Designing a minibinder against a Flavobacteriaceae DUF4840 protein

A glutamate at the very end of the chain marked one edge of the binding site on this target, a DUF4840 domain-containing protein from Flavobacteriaceae. Beside it lay a face of β-strands bordered by loops. The binder was a 67-residue design with three helices. All structures here were modeled, and every effect on binding is a prediction drawn from them, with nothing measured.

Target sequence: MKRIVQALTVMATLLIASCEKNTTFLITENSVGPLEKSSAVSELETLFTGDSIVRDTALAQLGSSNKKIEVFEKGGQHLLTLTPSTDSIPTITNVRIMDPRYLSDKGIGLQSTFGEIQKKYPIKKIVTTLNSIVIFPKQSNLYFTLDKEELPADLRFTTSNIEAVQIPNEAKIKYLMLGWE

Starting binder: GSSRDDLEELILRIARLVAKLPDESLSSAILRALDAIERAMDNGELSDEDIERILRRLMAFVKSQLQ

Binder helix 1 lay across the strands, helix 2 met the loop carrying the target's Leu130 and Asn131, and helix 3 reached its terminal Glu181. Each mutant was built on the best design so far, the current lead, and compared with it. Swaps always refer to the binder.

With R56L, predicted affinity rose. Arg56 in helix 3 had only grazed the target's Asn66, whereas leucine rested against it, perhaps suiting that loop better than a long, charged side chain. In helix 1, the binder's Asp5 also gained hydrogen bonds to the target's Arg96 and Tyr175. This mutant became the current lead.

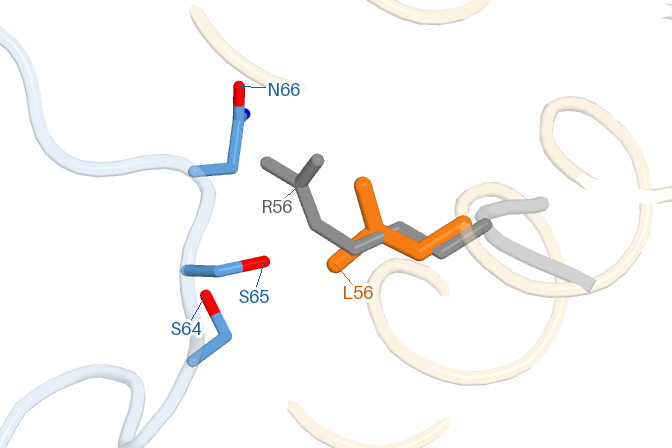
R56L near the target's Ser64, Ser65 and Asn66, with the old side chain in gray, the new one in orange and target residues in blue. The close-ups each come from a single predicted structure, whose polar contacts are dashed; the discussion ignores those that don't recur across predictions.

E9D/R16N/L31E/E52K was predicted to bind far worse. In helix 1, the shorter Asp9 kept the salt bridges of Glu9 to the target's Lys68 and Arg96 but lost its hydrogen bonds to Thr83 and Asn94. Asn16 still touched the target's Phe136 and Tyr143, but lacked arginine's hydrogen bonds to the backbone of Gly179 and Glu181. Glu31 in helix 2 gained a salt bridge to the target's Lys125, and position 52 stayed marginal. Lost reach in helix 1 was a plausible cause, though no swap was isolated.

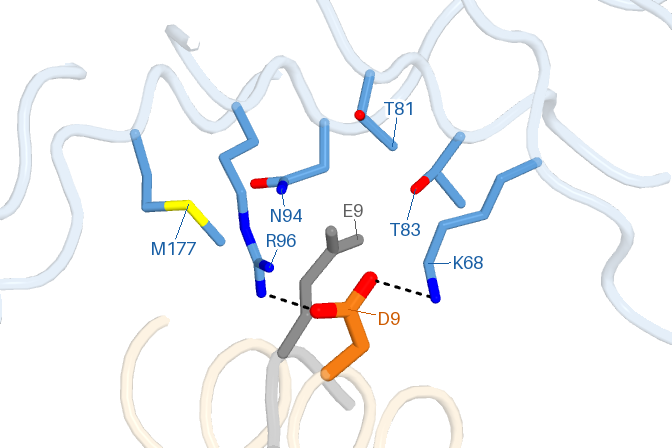
E9D with the target's Lys68, Thr83, Asn94 and Arg96.

Predicted affinity fell sharply for E9A/D35E/E38K/R39E. Alanine gave up all the polar contacts of Glu9. In helix 2, Asp35 and Glu38 had hydrogen-bonded to the backbone of the target's Leu130, and Arg39 had lain against that residue. Their replacements hardly met the loop, suggesting that its hold depended on side-chain length as well as charge.

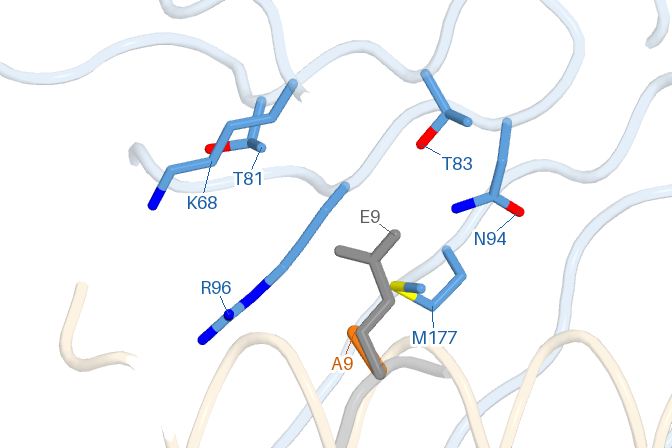
E9A with the target's Lys68, Arg96 and Met177.

D5Y/A19D/E38N/R39Y left predicted affinity about unchanged, and the current lead stayed. Tyr5 and Asn38 lost their predecessors' hydrogen bonds but still touched the target's Tyr175 and Leu130, respectively, and Tyr39 also stayed on Leu130. Asp19 in helix 1 remained against the target's Phe136 and added a salt bridge to Lys124, so gains and losses may have offset each other.

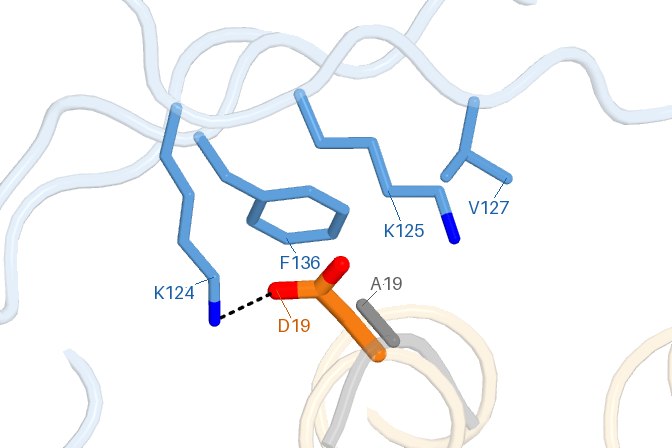
A19D with the target's Lys124, Lys125 and Phe136.

A15V alone was computed to be neutral and was not kept. Alanine in helix 1 had scarcely reached the target's Val127, Val134 and Phe136, while valine nestled against them. The hydrophobic patch evidently had room for it, but the closer fit brought no clear benefit.

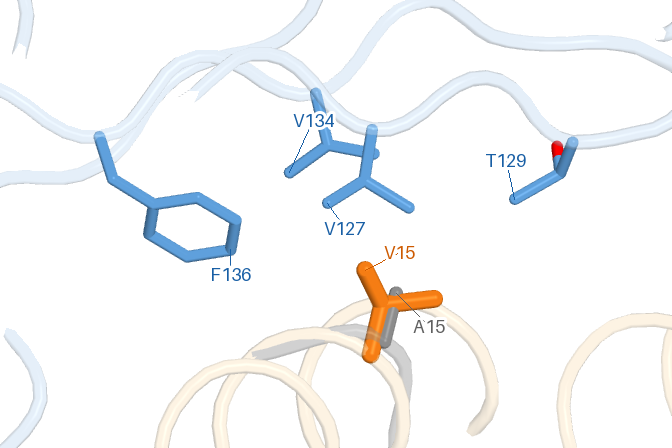
A15V with the target's Val127, Val134 and Phe136.

The mutant D5L/E9D/K20E/L56F was computed to be unfavorable. Leu5 lost the hydrogen bonds of aspartate, and Asp9 again kept its salt bridges without bonding to the target's Thr83 or Asn94. Glu20 in helix 1 traded lysine's hydrogen bond to the target's Glu181 backbone for a salt bridge with Lys124, and the binder's Arg16 let go of that backbone too. Phe56 spread across the target's Ser65 and Asn66, apparently without making up for the losses.

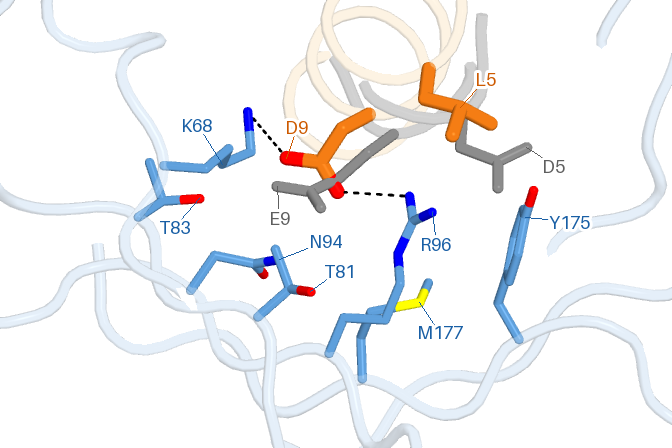
E9D and D5L with the target's Lys68, Arg96 and Tyr175.

R13M/R16E/E38D/E49R brought a large decrease in predicted affinity. Met13 in helix 1 lay on the target's Thr83 and Asn94 but lost arginine's salt bridge to Glu181. Glu16 kept its aromatic neighbors without the backbone hydrogen bonds, so both swaps removed positive charge near the target's acidic end, a likely cost. Asp38 lost the hydrogen bonds to the target's Leu130 and Asn131, and position 49 in helix 3 made no lasting contact either way.

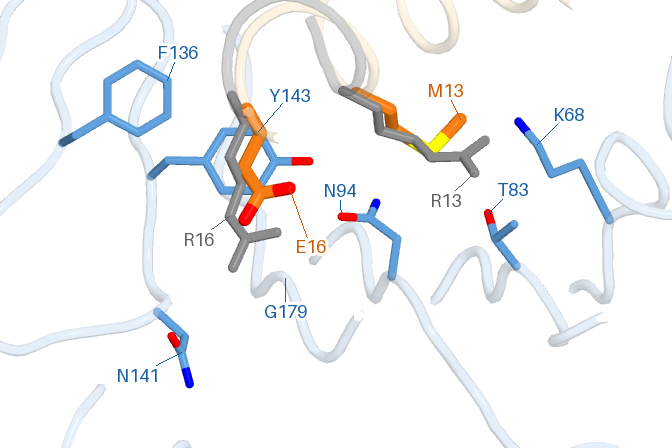
R13M and R16E with the target's Asn94, Phe136, Tyr143 and Gly179.

E8P/A15Y/K20W/L31M was strongly unfavorable in the calculations. Proline removed the salt bridge from Glu8 to the target's Lys174 and its hydrogen bond to Tyr175, and may have strained helix 1. Tyr15 lay on the target's Val127 and Thr129, away from Phe136. Trp20 rested on the target's Lys124 in place of bonding to Glu181, while Met31 kept leucine's contact with Val127 and added Lys125.

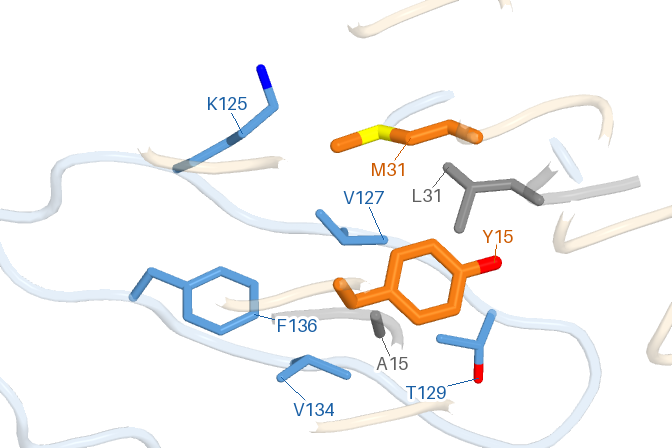
A15Y and L31M with the target's Lys125, Val127, Thr129 and Phe136.

For E9T, predicted affinity held roughly steady, so the current lead remained. Threonine lost all of glutamate's salt bridges and hydrogen bonds, but the binder's Asp5 and Asp6 formed salt bridges to the target's Arg96 and Lys68. Neighboring acids may thus have covered for Glu9, which weakened the case for blaming it in earlier losses.

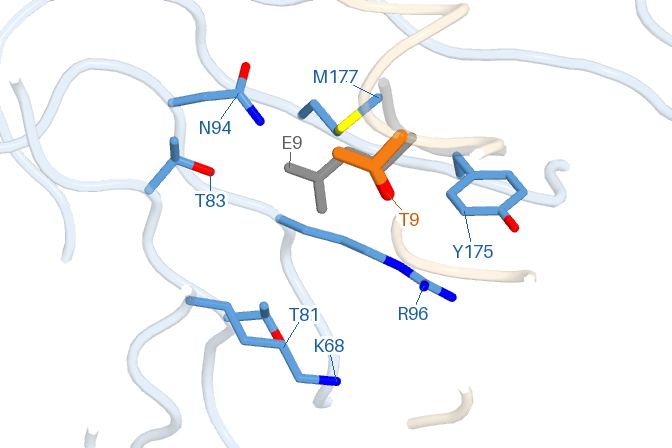
E9T with the target's Lys68, Arg96, Tyr175 and Met177.

D5E/L12S/A15V/L56E was predicted to bind better. The longer Glu5 formed a salt bridge with the target's Arg96 and lay against Tyr175. Leu12 in helix 1 had rested on the target's Thr145, Tyr175 and Met177, and serine exchanged that packing for a hydrogen bond to Thr145. Val15 again filled the hydrophobic patch, while Glu56 had no lasting contact, so leucine there was not essential. No single swap could be credited, and all were carried into the new current lead.

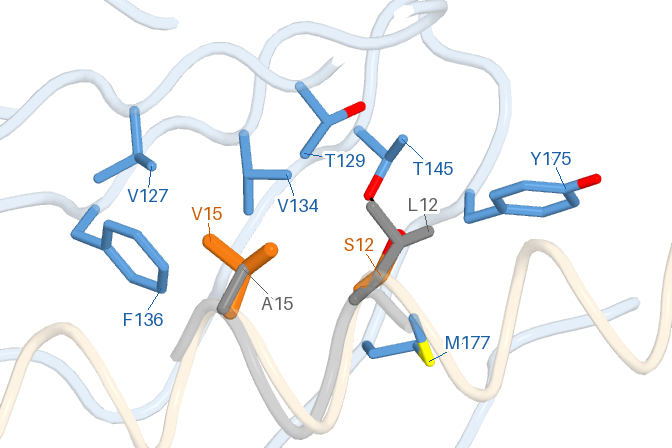
L12S and A15V with the target's Val134, Phe136, Thr145 and Tyr175.

S12H made little difference to predicted affinity and was set aside. Histidine kept the hydrogen bond to the target's Thr145 and added packing against Val134 and Tyr175, while the binder's Glu9 lost its salt bridge to Arg96. Position 12 seemed to accept polar side chains of quite different sizes.

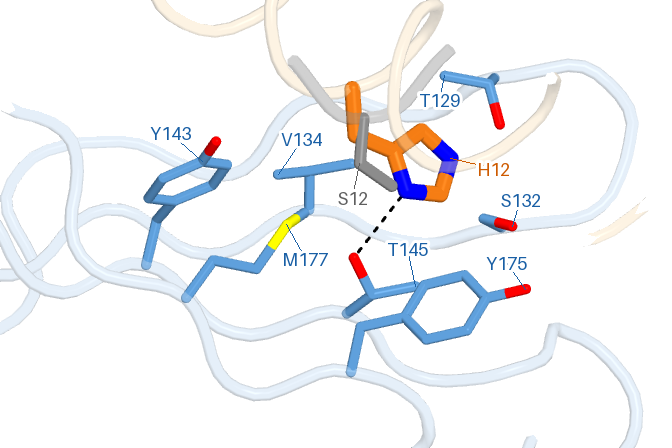
S12H with the target's Val134, Thr145 and Tyr175.

E9N was predicted to bind about as well as the current lead, which stayed. Asparagine kept contact with the target's Met177 but lost the salt bridges to Lys68 and Arg96. As with threonine, nearby binder acids, now Glu5 and Asp6, probably sufficed for those basic residues.

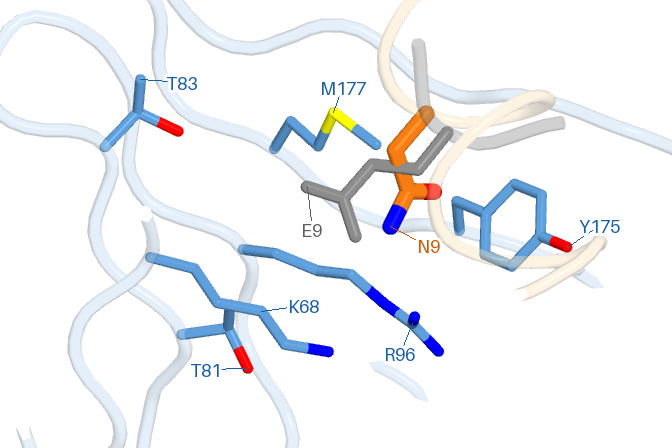
E9N with the target's Lys68, Arg96 and Met177.

Predicted affinity decreased with A19W/K20L/D35E/E49F. Trp19 added contact with the target's Lys125 alongside Phe136, but Leu20 lost the hydrogen bond to the Glu181 backbone and Glu35 lost the one to the Leu130 backbone. Phe49 found no steady partner. The missing bonds, the bulk at position 19, or both could have been responsible.

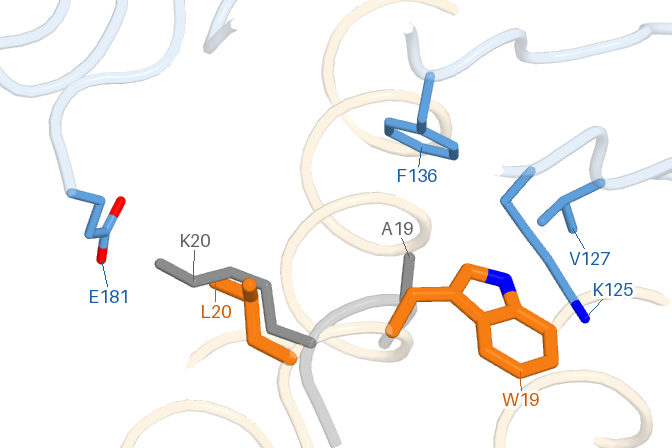
A19W and K20L with the target's Lys125, Phe136 and Glu181.

On its own, A19Y was computed to be unfavorable. Tyrosine kept alanine's contact with the target's Phe136 and also touched Lys124 and Lys125. These added contacts did not explain the decline, though a large ring may have fitted poorly where the smaller aspartate had been tolerated.

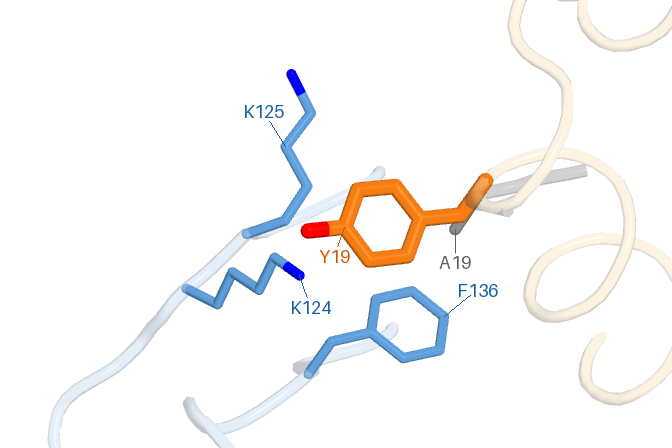
A19Y with the target's Lys124, Lys125 and Phe136.

Under V15M/D35K/E49L/R53S, predicted affinity fell. Met15 extended toward the target's Thr128 and Thr129 and lost valine's contact with Phe136. Lys35 lay along the loop without aspartate's hydrogen bond to the target's Leu130 backbone. Positions 49 and 53 in helix 3 had little or no contact, making the other swaps the likelier causes.

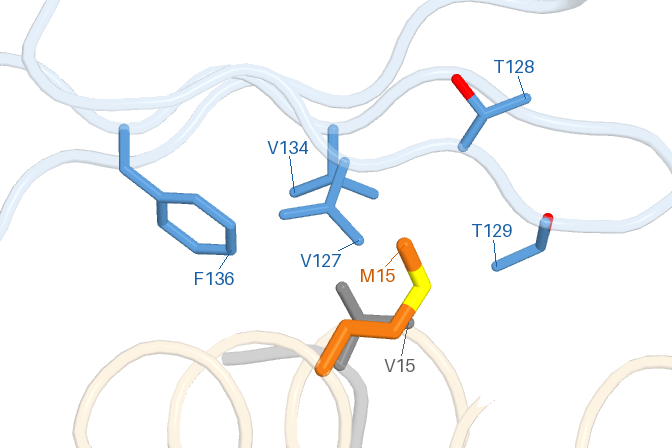
V15M with the target's Val127, Thr129, Val134 and Phe136.

The best design overall came from D5E/L12S/A15V/L56E and differed from the start by D5E/L12S/A15V/R56E. It was predicted to bind better than the starting binder, with a confidently modeled interface.

Final binder: GSSREDLEELISRIVRLVAKLPDESLSSAILRALDAIERAMDNGELSDEDIERILERLMAFVKSQLQ

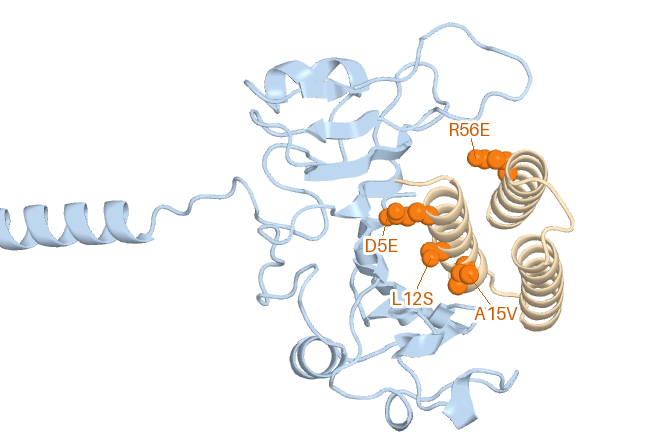
The final complex, with the target in pale blue, the binder in pale orange and side chains that differ from the start as orange spheres.

The predictions favored an interface carried by helix 1. Acids at binder positions 5, 6 and 8 faced the target's Arg96, Lys68 and Lys174, while position 9 tolerated neutral polar residues. Serine or histidine suited position 12 beside the target's Thr145, and small side chains at 15 and 19 suited the patch around Phe136. Arg16 and Lys20 held the backbone at the target's end, and Asp35 and Glu38 in helix 2 held the Leu130 loop. Every mutant that replaced Arg16, Lys20 or Asp35 was predicted to bind worse, although each carried other swaps too. The clearest thing to avoid was a large aromatic at position 19, with weaker evidence against bulky residues at 15 and proline at 8.